# Mutating a minibinder against a Sphingomonadaceae helix-turn-helix transcriptional regulator

Target regulator: MDASKSFSLNLRKLRLAMRITQEALAHDAGTSSSYLSAIENGRSSPTLKAMERLAKALGVNAVYLLSGRISISIVSDDELEIGAILARPAVTLRRHPHKPTGRPSKTK

Starting binder: DDDDDDLESLKEKAYDILLEAFISYTKETVEDMYANGGGDSEETIEAVDEFLTESFKNLIELEDFLNQ

A model of the two together, with the target as the first chain:
Amino acid sequence: MDASKSFSLNLRKLRLAMRITQEALAHDAGTSSSYLSAIENGRSSPTLKAMERLAKALGVNAVYLLSGRISISIVSDDELEIGAILARPAVTLRRHPHKPTGRPSKTK
Amino acid sequence: DDDDDDLESLKEKAYDILLEAFISYTKETVEDMYANGGGDSEETIEAVDEFLTESFKNLIELEDFLNQ
Repeated sequence: MDASKSFSLNLRKLRLAMRITQEALAHDAGTSSSYLSAIENGRSSPTLKAMERLAKALGVNAVYLLSGRISISIVSDDELEIGAILARPAVTLRRHPHKPTGRPSKTK
Repeated sequence: DDDDDDLESLKEKAYDILLEAFISYTKETVEDMYANGGGDSEETIEAVDEFLTESFKNLIELEDFLNQ
């Protein structure tokens, strides 16, 4: 698996773990939702600038997502640890707040 | 049109080659930094992050230069 495909797979994995939609991430990274979808689905390879913007929006160094499959450990409801080949200790990130969507039977 | 497609394909191949070379280079350098810096000290972790950040910026600048 080449570095560009590693980035796309790691990006999707991390985005989902952080509870961020494609629309929200694309907005934060200054790109379109359709371009991000194409990147994550392997229909487009991201440019280096797109990689930098997307990784910055997720709060990680872009190189961590390029260097092989990452591992993600849930530390708490609002924290992740990211293991990457180039990150000797795991990198700690904040998750977005849990959104109570898809629970029509629950009231406030 | 066809020329644009051929050029874009060549750019994507060069991009992939650059990324693979970049990953190999940074991996070797980062391994040396950890080996020489006393493992995972805070100083070494910060130096690695700075190295990766600056190295990726340099790669972007090279891509921009080549696309002039």

All structures and binding outcomes here were computed, and none was measured.

## The patch around target L48 and its neighbours

The first variant changed Y to R at binder position 15, in helix 1, where tyrosine had touched target L48 and hydrogen-bonded to the P46 backbone. The predicted verdict was favorable, and this became the parent sequence. Arginine kept those contacts, lay along target P46 and T47, and added hydrogen bonds to S45, which probably explained the gain.

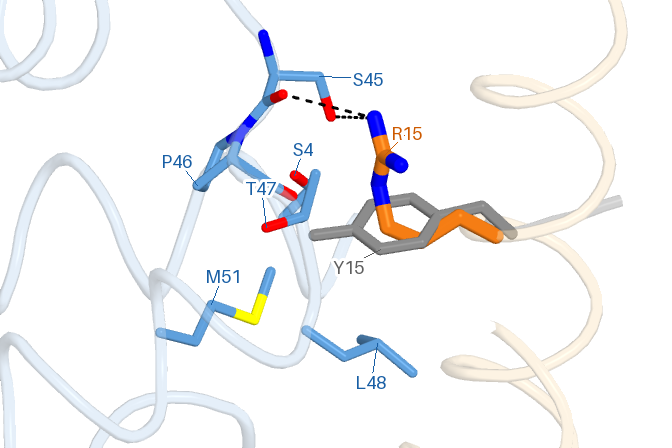
Y to R at position 15, with the old side chain gray, the new one orange, and target residues including S45, P46 and L48 blue. Here and below, any dashes link polar atoms that lie close in one sampled model; the discussion ignores those that don't recur across predictions.

Next came L to A at position 19, L to Q at 52 and E to H at 63. Binder L19 had touched target A3, L48, M51 and L66; in helix 2, L52 had met target V63, Y64 and L86, and E63 target L48. This sequence was predicted to bind far more loosely. No reliable pose emerged, plausibly because two hydrophobic contacts were weakened together.

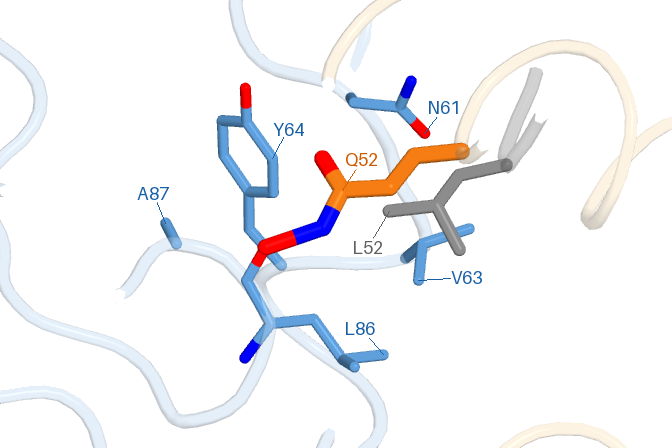
L to Q at position 52, near target V63, Y64 and L86.

Another variant combined L to E at position 19, Y to V at 34 and L to Y at 59. Both leucines had touched target L48, while the tyrosine had hydrogen-bonded to the backbone of target R88. Predicted interaction was strongly disfavored. The binder could not be placed with confidence, perhaps because glutamate brought charge into a nonpolar patch.

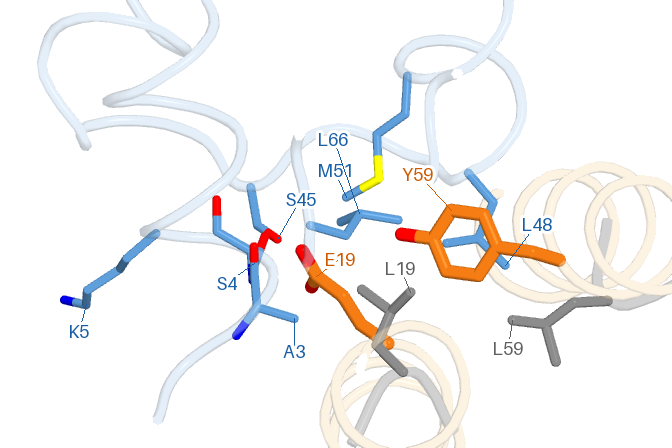
L to E at position 19 and L to Y at 59, overlaid on the parent pose near target A3, L48 and L66.

## The surface from target N61 to P89

K to W at position 27 came with D to Q at 40, I to D at 45 and E to M at 63. Binder K27 had touched target L86, I45 target R88 and P89, and E63 target L48; D40 had no steady partner. The modelled variant bound far less favorably than the parent sequence. Tryptophan reached target V63, Y64, A84 and A87, but the lost packing at 45 and hydrogen bond at 63 may have outweighed that.

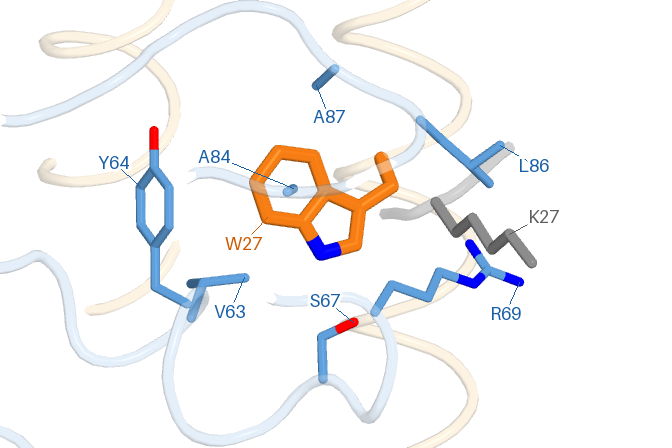
K to W at position 27, near target V63, Y64, A84 and A87.

D to L at position 49, alone, replaced an aspartate hydrogen-bonded to target N61 and Y64. Computed binding was judged far worse. No dependable pose remained, suggesting that these bonds, which a leucine side chain cannot make, helped locate helix 2.

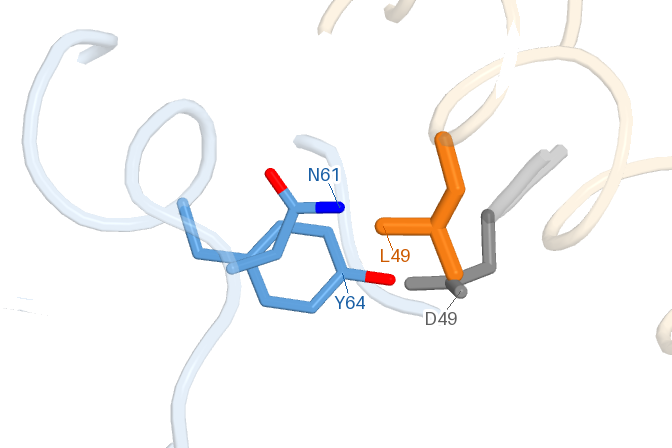
D to L at position 49, overlaid on the parent pose beside target N61 and Y64.

F to W at position 22, L to Y at 52 and F to L at 56 altered three residues touching target V63. Binder F56 had also contacted target L48, M51, E52, A62 and L66. The predicted verdict was unfavorable. Tryptophan added target L66 and tyrosine bonded to the L86 backbone, but leucine only grazed E52 and A62, probably leaving the phenylalanine's site underfilled.

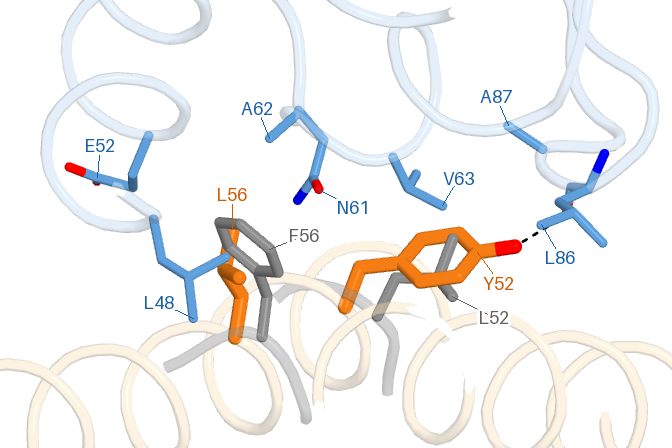
L to Y at position 52 and F to L at 56, near target A62, V63 and L86.

R to I at position 15, K to S at 27 and L to K at 52 replaced the arginine bonded to target S45 and P46 and two residues resting on target L86. This sequence was expected to bind more loosely. Isoleucine retained only target L48, serine made little contact, and lysine lost V63 while bonding to the L86 backbone. Any of these losses could have contributed.

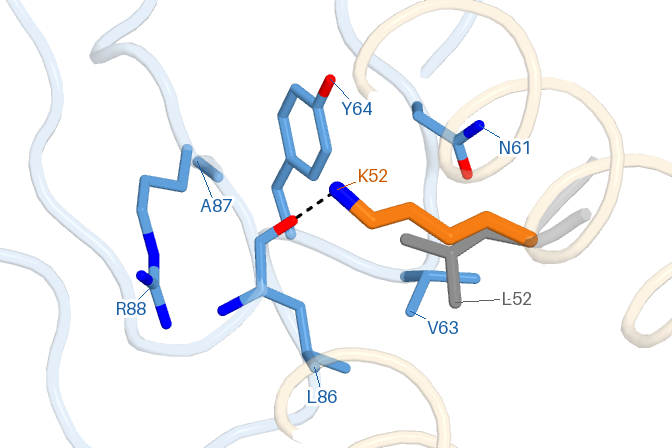
L to K at position 52, near target V63, Y64 and L86.

Y to R at position 34, D to A at 49 and F to W at 56 changed the respective partners of target R88, N61 and the patch around M51. Modelled interaction was strongly disfavored. Tryptophan preserved the phenylalanine's contacts, so the likelier causes were alanine's missing hydrogen bonds and the new positive charge beside target R88.

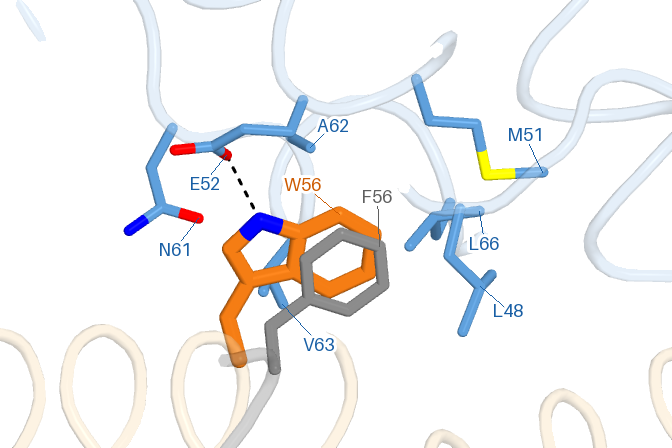
F to W at position 56, among target L48, M51, V63 and L66.

## The target's N-terminus and the face of binder helix 2

D to E at position 16 lengthened an acidic side chain lying near target D2. In the modelled complex, it bound about as favorably as the parent sequence and was not kept. Glutamate gained hydrogen bonds to target A3 and S4 but stayed near D2, where repulsion may have limited the benefit.

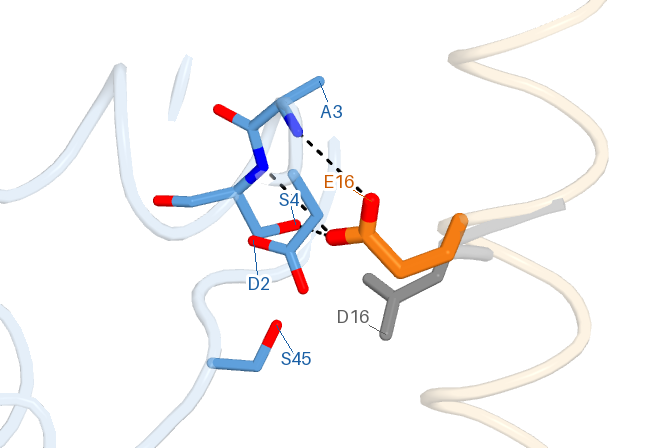
D to E at position 16, near target D2, A3 and S4.

D to S at position 16 was combined with D to F at 49, L to Q at 52 and D to W at 64. Binder D16 had neighboured target D2, D49 and L52 had shared target Y64, and D64 had no steady contact. Predicted binding was judged far worse. The pose became uncertain, consistent with losing both hydrogen bonding and nonpolar packing on helix 2.

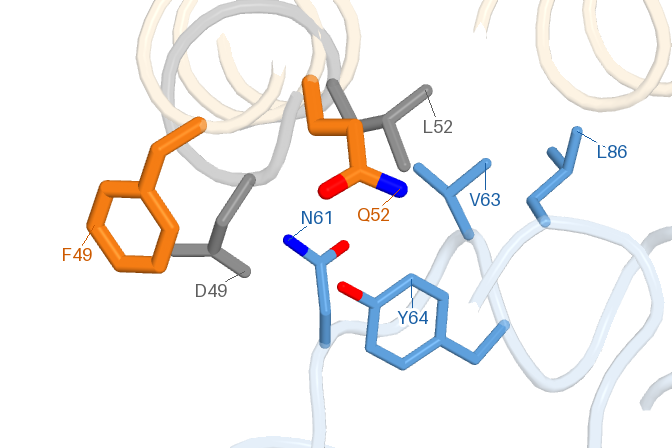
L to Q at position 52 and D to F at 49, overlaid on the parent pose near target N61, V63 and Y64.

D to E at position 16 returned with I to Q at 45, A to R at 47 and N to A at 58. The aspartate had sat near target D2 and the isoleucine against R88 and P89; the others lacked steady partners. The predicted verdict was neutral, and the parent sequence stayed. Glutamate again bonded to target A3 and S4, while glutamine retained P89, suggesting some tolerance at position 45.

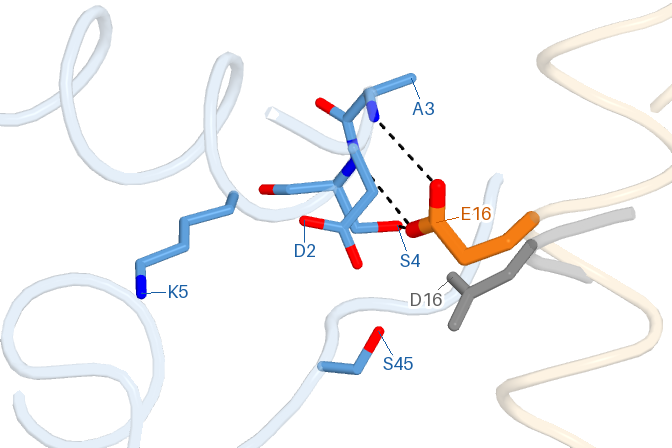
D to E at position 16, beside target D2, A3, S4 and K5.

I to V at position 23 accompanied L to E at 52 and I to E at 60. Binder I23 had touched target L66 and S67, L52 the target's V63 patch, and I60 target L48, K49 and E52. This sequence was predicted to bind far more loosely. It found no convincing pose, probably because two carboxylates replaced hydrophobic contacts, one beside acidic target E52.

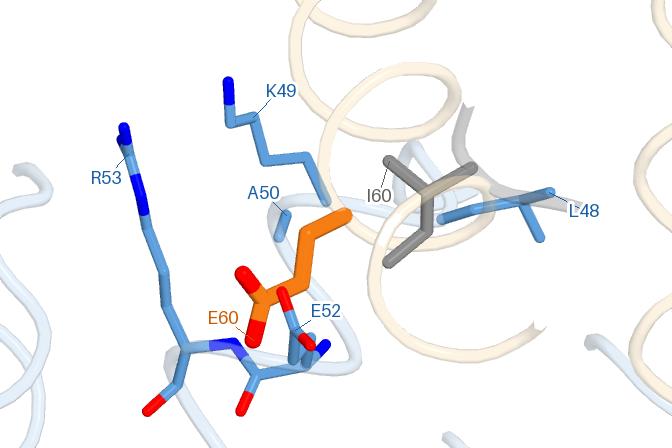
I to E at position 60, overlaid on the parent pose near target L48, K49 and E52.

## The edges of the interface

Y to Q at position 34 came with L to P at 59, E to R at 63 and D to P at 64. The tyrosine had contacted target R88, the leucine and glutamate target L48, and the aspartate nothing consistently. Computed interaction was strongly disfavored. No trustworthy pose resulted; prolines interrupt helical hydrogen bonding and may have distorted the end of helix 2.

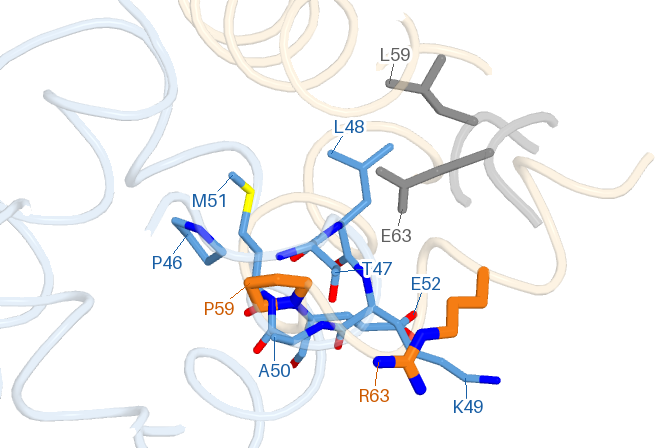
E to R at position 63 and L to P at 59, overlaid on the parent pose near target T47, L48 and K49.

D to E at position 6 changed a residue with no steady target contact. The modelled variant bound about as favorably as the parent sequence and was set aside. Glutamate found no partner either, presumably lying too far from the interface to matter.

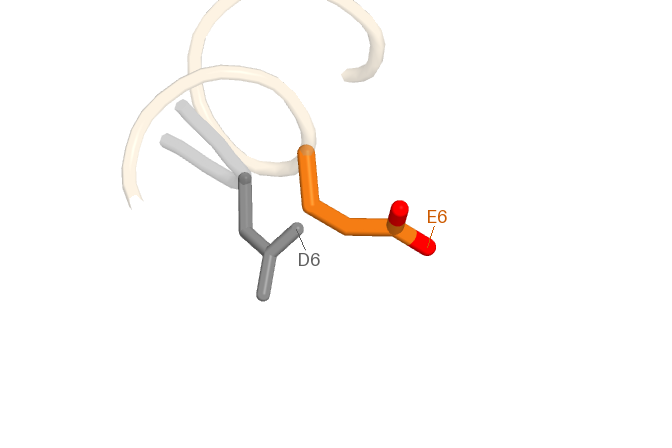
D to E at position 6, with no target residue close enough to draw.

## Around target V63, L86 and L48

D to E at position 16, I to R at 45 and L to K at 52 changed the respective neighbours of target D2, R88 and V63. Predicted binding was judged far worse. No reliable pose survived. Since the glutamate alone had been neutral, suspicion fell on the two positive charges replacing nonpolar contacts.

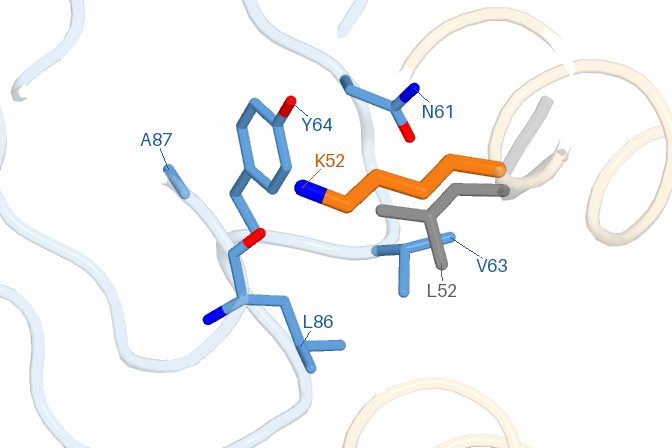
L to K at position 52, overlaid on the parent pose near target V63, Y64 and L86.

D to Y at position 16 joined L to F at 52, T to A at 53 and L to M at 59. The aspartate had neighboured target D2, the leucines had touched V63 and L48 respectively, and the threonine had hydrogen-bonded to N61. The predicted verdict was strongly unfavorable. The other new side chains all packed against the target, but alanine lost the hydrogen bond and binder F56 lost target V63, possibly through crowding by the new ring at 52.

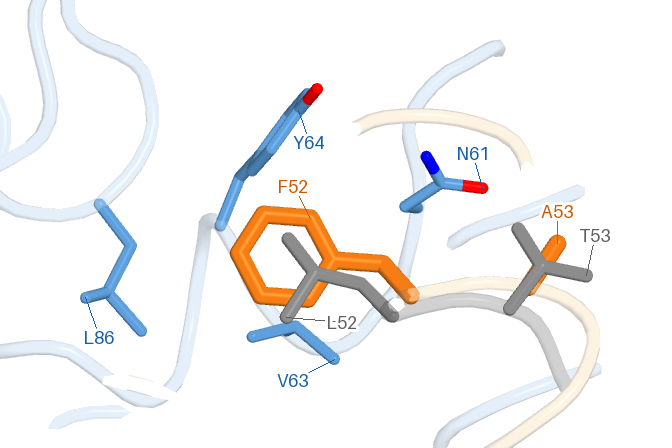
L to F at position 52 and T to A at 53, near target N61, V63 and Y64.

R to I at position 15 was then combined with K to S at 57 and N to A at 58. Only the arginine had made steady contacts, along target S45 to L48. This sequence was predicted to bind more tightly and became the parent sequence. Isoleucine touched only target L48, while binder K27 gained target S67 and I85, and binder E63 bonded to the backbone of target K49. The contacts did not clearly explain the gain, but the arginine's hydrogen bonds were evidently dispensable here.

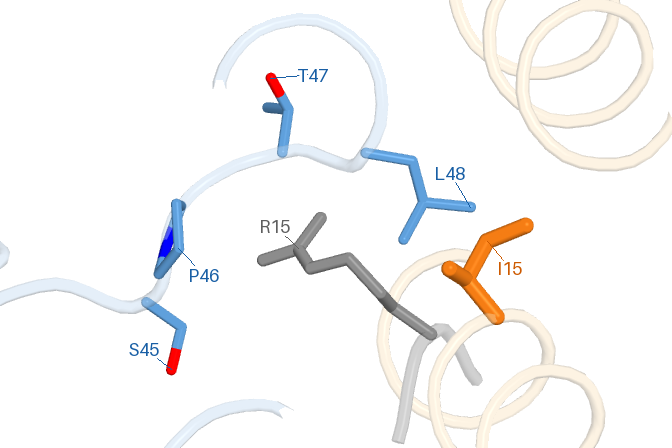
R to I at position 15, near target S45, P46, T47 and L48.

On that parent came T to V at position 26, K to H at 27, L to M at 52 and L to V at 62. Binder T26 had grazed target V63 and L86, K27 had touched target S67, I85 and L86, and L52 target V63, Y64 and L86; L62 had no steady partner. Predicted interaction was favored, and all four mutations were kept. Methionine added target N61, while the other positions' contacts were unchanged. Its flexible, nonpolar chain may have fitted better, although no mutation was isolated.

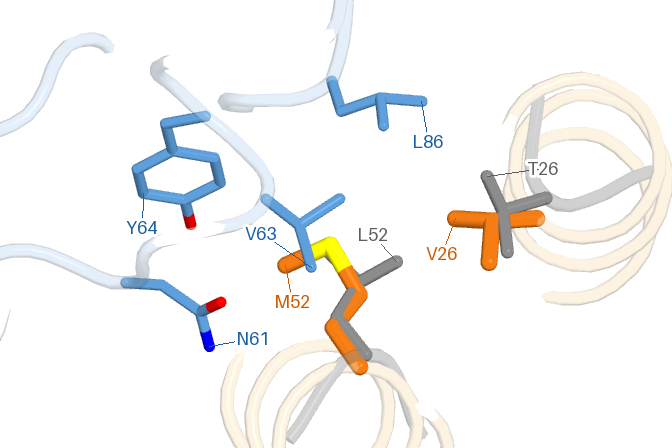
L to M at position 52 and T to V at 26, near target N61, V63, Y64 and L86.

## The whole interface

That variant was the best overall, with a confidently modelled interface and far better predicted binding than the start.

Final binder: DDDDDDLESLKEKAIDILLEAFISYVHETVEDMYANGGGDSEETIEAVDEFMTESFSALIEVEDFLNQ

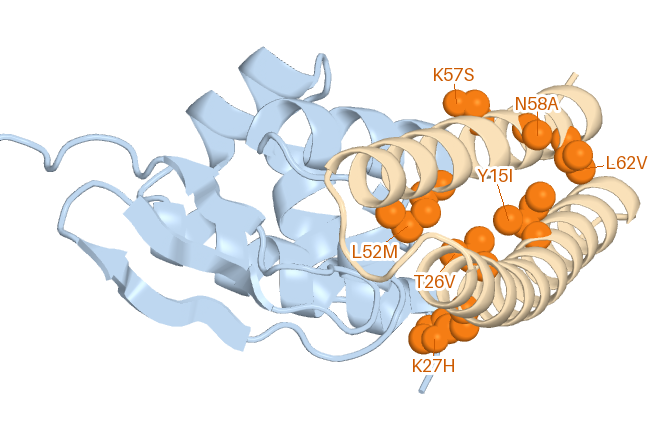
The final complex, with the target pale blue, the binder pale orange and side chains differing from the start as orange spheres.

The predictions favored a hydrophobic binder face, with L19, F56 and I60 around target L48, and leucine or methionine at position 52 against target V63, Y64 and L86. Beside it they favored short hydrogen-bonding side chains, D49 and T53, facing target N61, with the clearest evidence for D49. At the edges, the best design kept Y34 against target R88 and E63 against the backbone of target L48 and K49. Position 15 accommodated arginine or isoleucine.

The predictions argued against a nonpolar residue at 49. Variants also fared worse with charged, polar or aromatic residues at 52, small or acidic ones at 19, leucine at 56, or prolines in helix 2, although those warnings rested on combined mutations.